Mutations in a minibinder against a Motilimonas flagellar brake protein

The target was a flagellar brake protein from Motilimonas, possibly a single domain of it.

Target sequence: MSLQYLQSLTPGMMLHVEAVTPAGIHDKMKLPLIGMLANEYLLLEYPEAAKWGDKFEVLKEGYDVVVRVLIEGEEGAVMAFKSTIMPTVSRPSKMLVLAYPQQVQKQPLRAEPRLPTRLPARVQCGDNVLQAQLLDLSASGCRVQLADPIKQAEFKGQKISILLESAQQNPLPKLLGVACNQKQENGRWSLGVKLDAKAAPKIEKLFQQMLVKL

Starting binder sequence: MSIFELYFSVETEEDRIIFKVLLILANFSGKRRKRFLRQAKQTIREKGFSEEKLQSIERSIDEEVLFLDQ

Predicted structure:
């Protein structure tokens, strides 16, 4: 994790600030970046009470915040860091001051994000049909975790058929793909699956169903 | 940006909804993204939030979609 990612921040960028009080109260706001002084602090516009309500009780000196920001660019990314609130500046205008962070995380946006699903499933690999759980899903890939411990297994490169199970009577799609990686955790295999391009309409339908049930 | 909520705790129902919608929309572009956005907004309006919260949720989604379209 590299502090050099902070060099991507420019004045006027909208920072998503989540304040967390010692009592466990969480509150969120979006504030423009004014500027920063490396290794010292960041300056943000103080939230206007007319827009955000009075934030005095959650923005006190010493309170923790989590800051998230969308970084524009060829690949796009989300950056996040933790900080603490320093004394507020009142002149020439009211400004929120955050300590310069010690760590920064950056996650690419252009990779298709995986939605957590945790759906019961069956996985067919060769002649075997195995009980599993679909852990996450994107437009082109997913991850499944096999329910039963299997000590020795070669899944990588194998054709995988994933049958989703539903408590509802509506049929769920069968997803075809290839296992592209495998990882063992507590004796259970988790498989990364690259889905066949022909699965795209089925995945689109599944995402549509997820949007209906928000 | 709410995409990072997969790596952090999600506290409110509205944040959970915003995150889920944005994750789905990031998987699509163009006309498909617009169709899914309309569907998501329709579903959100049916969930019984106050008008103030509905406007806030939809504004958050619209703002983040602008970044996705870039």
């Amino acid at each position: 994790m590299s502090l050099q990612y902070l060099q991507s921040l420019t004045p006027g960028m909208m920072l998503h600030v989540e304040a967390v009080t010692p009592a466990g109260i969480h509150d969120k706001m979006k504030l423009p970046l004014i500027g920063m002084l490396a290794n010292e602090y960041l300056l943000l516009e103080y939230p206007e009470a007319a827009k955000w309500g009075d934030k005095f009780e959650v923005l006190k000196e010493g309170y923790d915040v989590v800051v998230r920001v969308l970084i524009e660019g060829e690949e796009g990314a989300v950056m996040a860091f933790k900080s603490t609130i320093m004394p507020t500046v009142s002149r020439p205008s009211k400004m929120l001051v955050l300590a310069y962070p010690q760590q920064v995380q950056k996650q690419p946006l252009r990779a298709e994000p995986r939605l957590p699903t945790r759906l019961p499933a069956r996985v067919q690999c060769g002649d075997n049909v195995l009980q599993a759980q679909l852990l996450d899903l994107s437009a082109s890939g997913c991850r499944v975790q096999l329910a039963d411990p299997i000590k020795q297994a070669e899944f990588k490169g194998q054709k995988i058929s994933i049958l989703l199970e539903s408590a509802q009577q509506n049929p769920l799609p069968k997803l075809l793909g290839v296992a592209c990686n495998q990882k063992q955790e507590n004796g259970r295999w988790s498989l990364g699956v690259k889905l066949d391009a022909k699965a795209a309409p089925k995945i689109e339908k599944l995402f549509q169903q997820m949007l209906v049930k928000l | 940006m709410s995409i990072f909520e997969l790596y952090f705790s999600v506290e409110t129902e509205e944040d959970r909804i915003i995150f889920k919608v944005l994750l789905i929309l990031a998987n699509f572009s163009g006309k498909r993204r617009k169709r899914f956005l309309r569907q998501a907004k329709q579903t959100i309006r049916e969930k019984g939030f106050s008008e103030e919260k509905l406007q806030s949720i939809e504004r958050s989604i619209d703002e983040e979609v602008l970044f996705l379209d870039q």

None of these binders was made or assayed, so every structure and every effect on binding is a prediction.

The first variant carried F36L/T43S and was expected to be a much stronger binder than the starting design. Both positions lay in the binder's third helix. F36 had rested against target E204, Q208 and L211, and the leucine kept those partners while adding target F207. S43 preserved the threonine's hydrogen bond to the backbone of target L211 and its contact with L214, but no longer reached V212. The binder also shifted, bringing its F28 against target A139, A200 and I203 and taking its E11 away from the like charge of target E18, at the cost of polar links to target H26 and K28. Smaller side chains may have let the helix settle more snugly, though neither mutation could be credited separately. This variant became the working design.

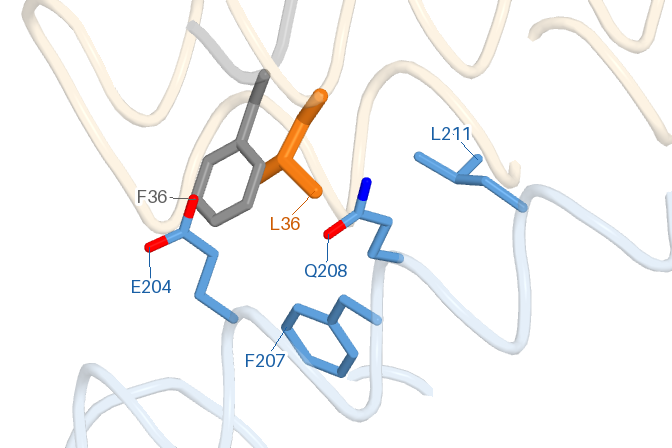
F36L, with the old side chain in gray, the new one in orange, and target E204, F207, Q208 and L211 in blue. Each close-up shows one of several predicted models, with close polar atoms joined by dashes; only those that persist from model to model count as bonds in the text.

F4Y, in the first helix, was predicted to be neutral. The phenylalanine had no consistent partner, whereas the tyrosine met target V78 in a shifted pose. That extra contact apparently added little, and the mutation was not kept.

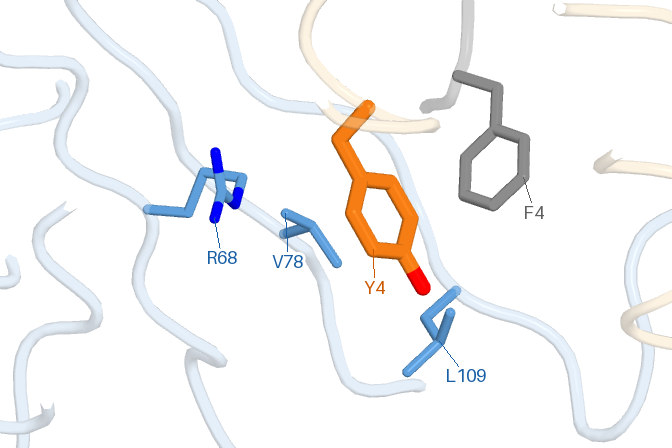
F4Y with target R68, V78 and L109, the old binder superposed on the new pose.

With I3D/K47R, the modelled interaction got weaker. Position 3, in the first helix, made no lasting contact as either residue. In the third helix, R47 did what the lysine had done, lying against target L214 and hydrogen bonding to its backbone. The pose moved and even gained contacts, including a salt bridge from binder D15 to target K28, so the contacts did not explain the loss. Both mutations were dropped.

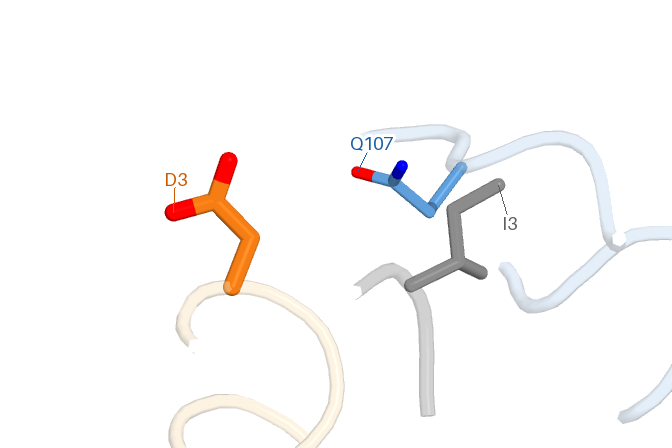
I3D with target Q107, the old binder superposed on the new pose.

L23Q, in the second helix, was predicted to be beneficial. The glutamine lay against target P113 and L115, just as the leucine had. The gains appeared elsewhere: binder I3 reached target Q107, binder Y7 met target L70, and binder S9 formed a hydrogen bond with target E18. Glutamine can pack through its methylene groups while offering an amide to water, which may have suited this spot beside a target loop. Q23 was carried into the working design.

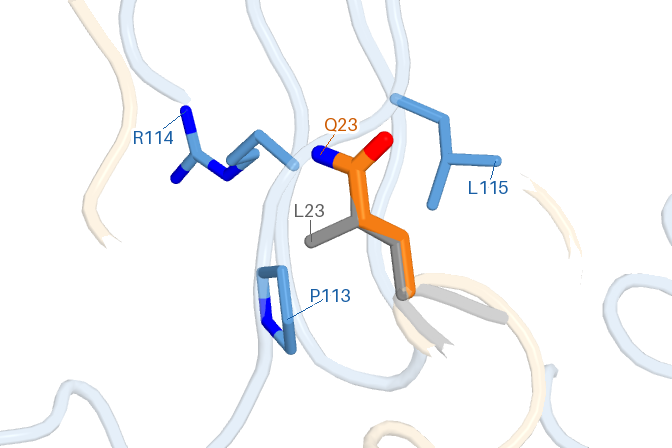
L23Q with target P113, R114 and L115, the old binder superposed on the new pose.

Next came N27A, at the end of the second helix, and the modelled interface deteriorated sharply. The asparagine had hydrogen bonded to the backbone of target P113 and A139 while touching E112, S138 and F207. The alanine retained only target F207, and binder Q23 lost its contact with target P113. In this setting, the likely problem was that the amide's hold on the target loops was removed with nothing to replace it. The working design stayed as it was.

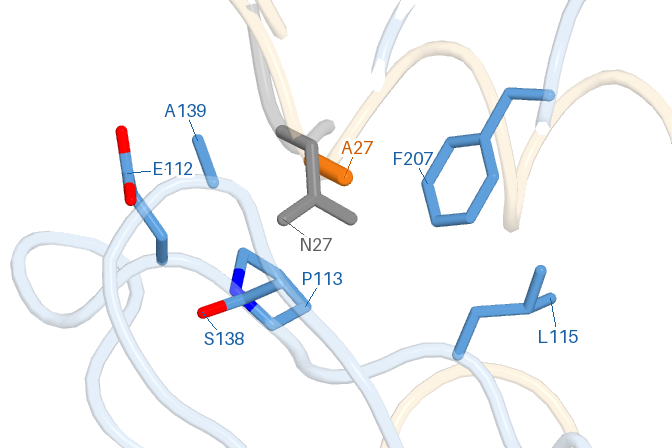
N27A among target E112, P113, L115, S138, A139 and F207.

The variant D15G/N27A/F28M/Q42K was expected to be a stronger binder than the working design. The pose shifted, and this time A27 sat against target R114, S138 and F207, with its own backbone hydrogen bonded to that of target A139. In the adjoining loop, M28 kept the phenylalanine's contacts with target A139, I203, E204 and F207 but gave up A200, which binder R32 picked up. G15, in the second helix, lost the aspartate's salt bridge to target K28, and position 42, in the third, stayed out of the interface. Perhaps a flexible methionine next door let the alanine approach closely enough for the main chain to stand in for the lost amide, although no variant isolated that effect. All four mutations entered the working design, including one that had been very costly alone.

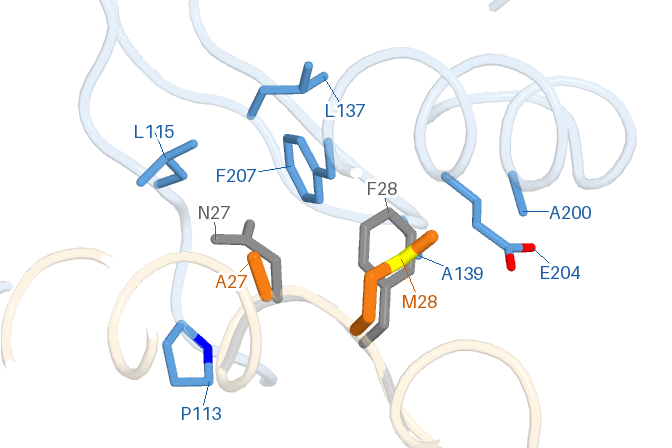
N27A and F28M with target P113, L115, L137, A139, A200, E204 and F207, the old binder superposed on the new pose.

L6Y/A40P was predicted to be strongly deleterious. In the first helix, L6 had leaned on target K82 and Q105, and the tyrosine found no stable partner. P40 still touched target L211, as the alanine had. Proline lacks the amide hydrogen that a helix needs, so strain in the middle of the third helix was a plausible cause, but its effect could not be separated from the tyrosine's. Neither mutation was retained.

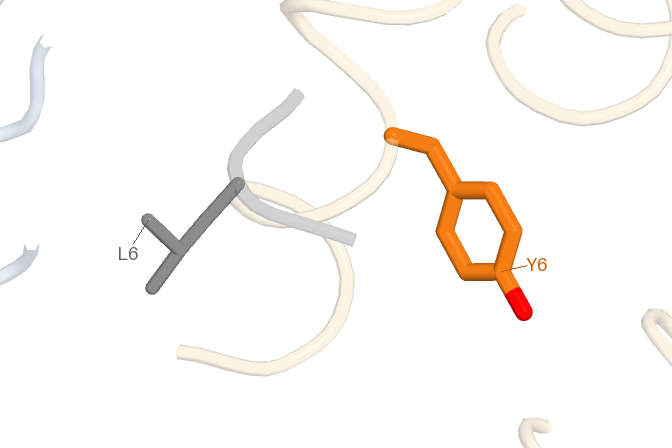
L6Y, the old binder superposed on the new pose, with no target residue near enough to draw.

The modelled interaction got far weaker with L6A/I24P/Q39W/Q70T. This binder could not be placed reliably on the target, so only the old contacts were informative. I24 had sat against the hydrophobic target residues L115, F207 and L211, Q39 against target Q208 and V212, and L6 against target K82 and Q105, while the terminal Q70 had been free. A proline at 24 could have disrupted both the second helix and its central packing, and a bulky tryptophan in the third helix may have added to the trouble. The variant was set aside.

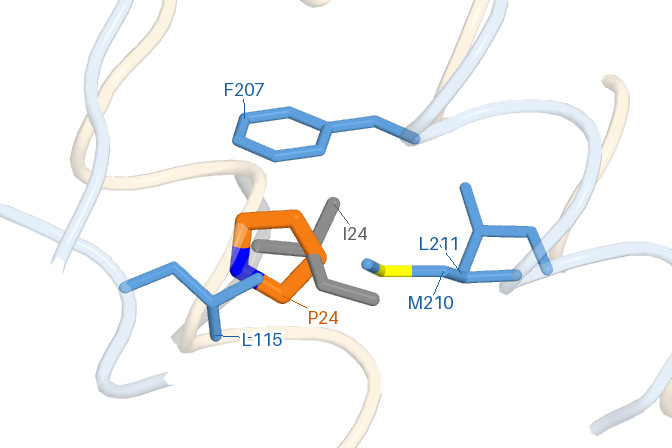
I24P with target L115, F207, M210 and L211, the variant superposed on the earlier design's pose.

F4Y/S60T left the modelled interface about as good as before. Position 4 had no persistent contact with either ring. In the fourth helix, T60 just grazed target I25, where the serine had made no regular contact. Both changes were conservative and peripheral, and neither was adopted.

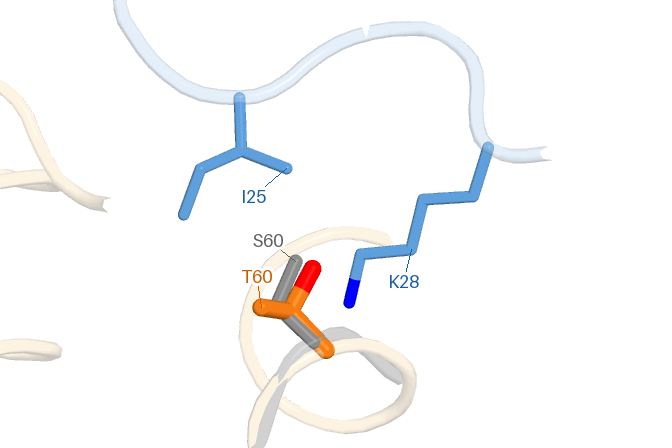
S60T with target I25 and K28, the old binder superposed on the new pose.

The Q23Y/R32I variant was expected to be a much weaker binder. No trustworthy arrangement of the complex emerged. R32, early in the third helix, had lain along target A200, P201 and E204 and formed a salt bridge with E204, and isoleucine offered neither the reach nor the charge for that. Q23 had by now only brushed target L115 and P116, though an aromatic ring there might have been hard to accommodate. Either mutation could have been responsible, and both were discarded.

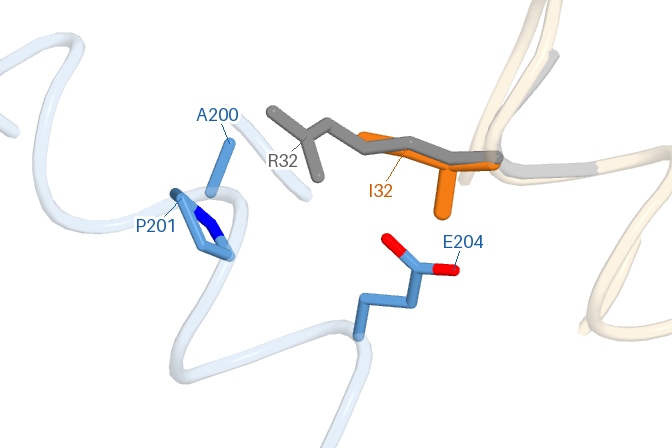
R32I with target A200, P201 and E204, the variant superposed on the earlier design's pose.

L6G on its own was predicted to be neutral. The leucine's packing against target K82 and Q105 disappeared, and in a shifted pose the glycine only skimmed target K28. Binder Y7 moved from target V66 to K28, and binder I3 left target A80. That the first helix could trade partners so cheaply suggested that its particular contacts mattered little, and pointed toward the accompanying mutations in the earlier L6Y and L6A variants. The working design kept L6.

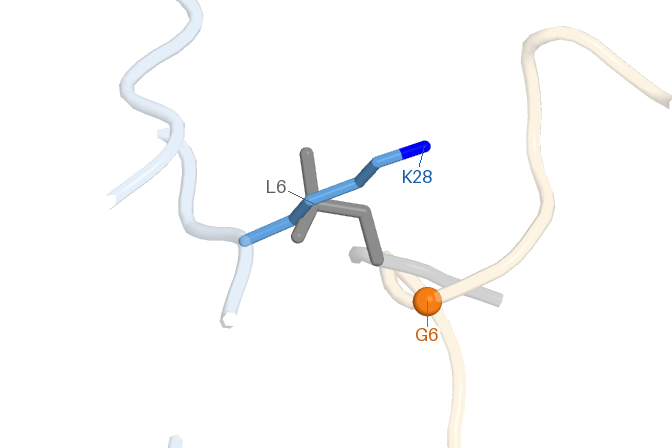
L6G with target K28, the old binder superposed on the new pose.

With R32K/R35W, both in the third helix, the modelled interface deteriorated badly. Each arginine had formed a salt bridge with target E204. K32 kept its bridge but lost the packing against target A200 and P201, while W35 exchanged its bridge for a contact with target Q208. The changes spread: binder A27 lost target S138 and the backbone hydrogen bond to A139, and binder M28 lost target I203. The arginine pair may therefore have helped to seat the neighbouring turn, and it stayed in the working design.

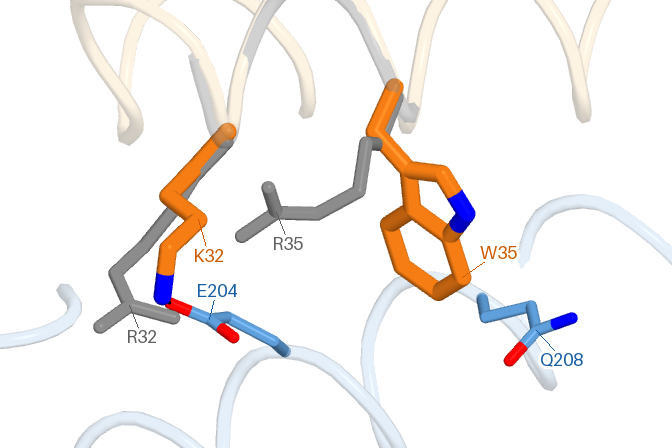
R32K and R35W with target E204 and Q208, the old binder superposed on the new pose.

S2N/L6G/M28F/S60T was predicted to be highly deleterious. F28 touched the same target residues as the methionine, namely A139, I203, E204 and F207, but binder A27 lost target R114. G6 gave up target K82 and Q105, and binder I3 and Y7 came away from target A80 and V66. Position 2 remained marginal near target Q107, and T60 made no lasting contact. Since L6G and S60T had appeared in neutral variants, one reading was that a rigid ring at 28 sat poorly beside A27, as in the single N27A variant. A role for S2N or for the combination could not be excluded. None of the four was kept.

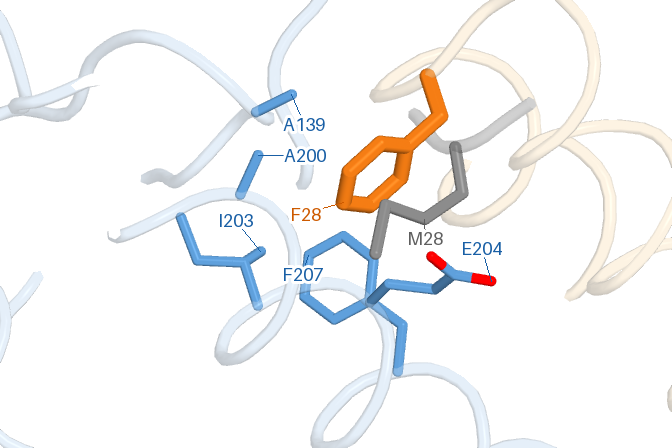
M28F among target A139, A200, I203, E204 and F207.

R32K/A40F made the modelled interaction much weaker. The binder's position was too uncertain for new contacts to be read. A40 had been tucked against target L211, where a phenyl ring may simply not have fitted. R32 had spanned target A200, P201 and E204, a surface that lysine had only partly covered in R32K/R35W. The two effects could not be disentangled, and the working design was unchanged.

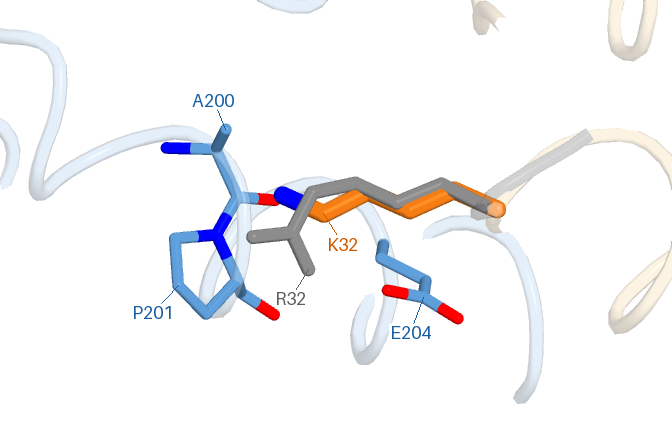
R32K with target A200, P201 and E204, the variant superposed on the earlier design's pose.

F4Y, now tried alone on this working design, was expected to bind about equally well. Neither ring engaged the target consistently, so the hydroxyl seemed to have nothing to do. A new contact between binder Q39 and target L211 brought no evident benefit, and F4 remained.

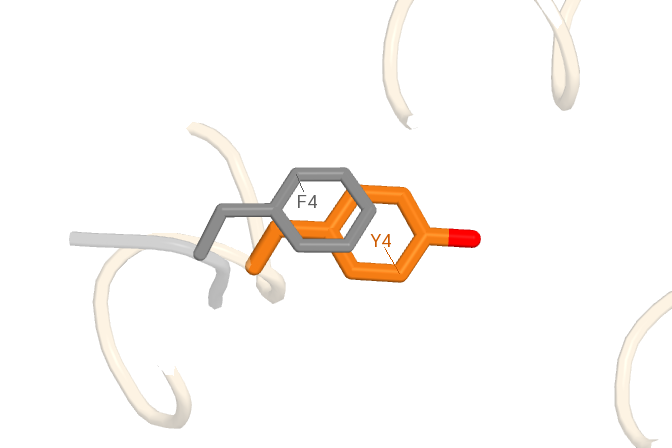
F4Y, with no target residue near enough to draw.

The charge reversal R35E was predicted to be deleterious. The salt bridge to target E204 was lost, the glutamate made only glancing contact with target E204 and Q208, and farther along the helix binder S43 lost target L214. As a single mutation, this gave the cleanest indication that a positive charge facing target E204 was preferable to a negative one. R35 was retained.

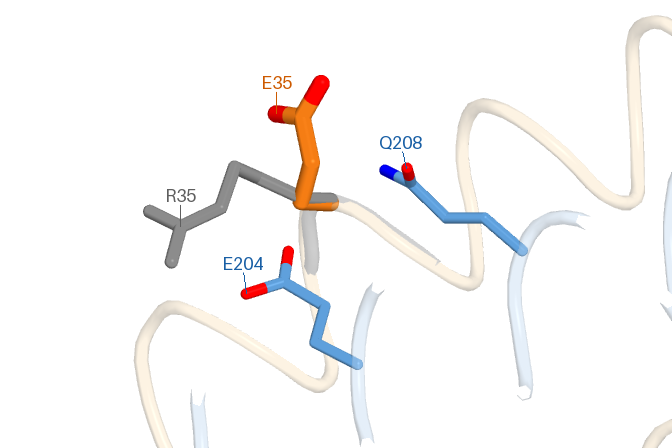
R35E with target E204 and Q208, the old binder superposed on the new pose.

With I44V/F67Q, the modelled interaction was essentially unchanged. Position 44, in the third helix, only skirted target L214 as either isoleucine or valine, and position 67, in the fourth, had no regular partner before or after. Binder Q23 gained target L115 while binder Y7 lost target V66. Both mutated sites appeared peripheral, and the variant was not taken forward.

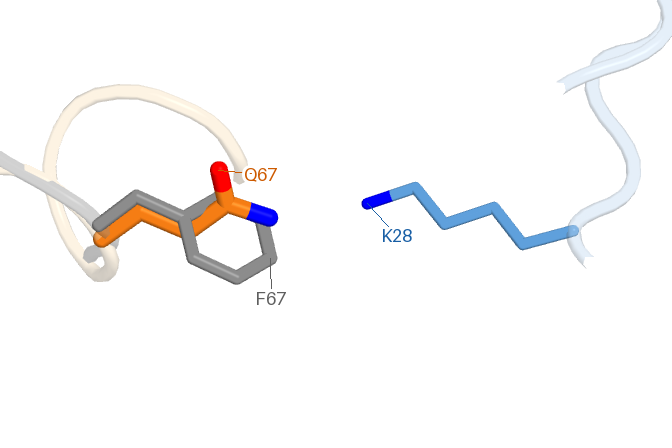
F67Q with target K28, the old binder superposed on the new pose.

The best design overall was thus the working design carrying D15G/L23Q/N27A/F28M/F36L/Q42K/T43S. It was expected to be a much stronger binder than the starting design, and its interface was predicted with confidence.

Final binder sequence: MSIFELYFSVETEEGRIIFKVLQILAAMSGKRRKRLLRQAKKSIREKGFSEEKLQSIERSIDEEVLFLDQ

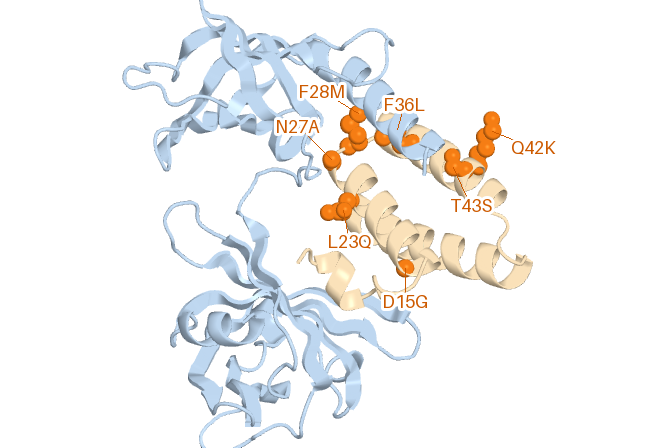
The whole final complex, with the target in pale blue, the binder in pale orange and the side chains that differ from the start as orange spheres.

Taken together, the predictions favored a binder whose second and third helices gripped the target helix running from A200 to V212, along with the loops beside it. The centre was hydrophobic, with binder I24 and L36 against target F207 and L211, and a small A40 against L211. Leucine at 36 and serine at 43 were favored as a pair over larger residues. At one end, binder S43 and K47 hydrogen bonded to the target backbone and joined binder I17, K20 and V21 around target L214. At the other, the predictions favored a hydrogen bond to the backbone of target A139, made either by binder N27 beside F28 or, in the best design, by the main chain of A27 beside M28. They also favored long, positive side chains at binder positions 32 and 35 facing target E204, and glutamine over leucine at binder position 23.

The predictions argued against an acid at binder position 35 and against pairing A27 with F28. Less directly, because these came with other mutations, they argued against replacing R32, putting proline into either interface helix, or adding large aromatic rings at 23, 35, 39 or 40. Binder positions 4, 6, 44, 60 and 67 each tolerated a substitution without predicted gain, so what this target appeared to want most was a close fit around its F207 and L211, a hydrogen bond at its A139 and positive charge beside its E204.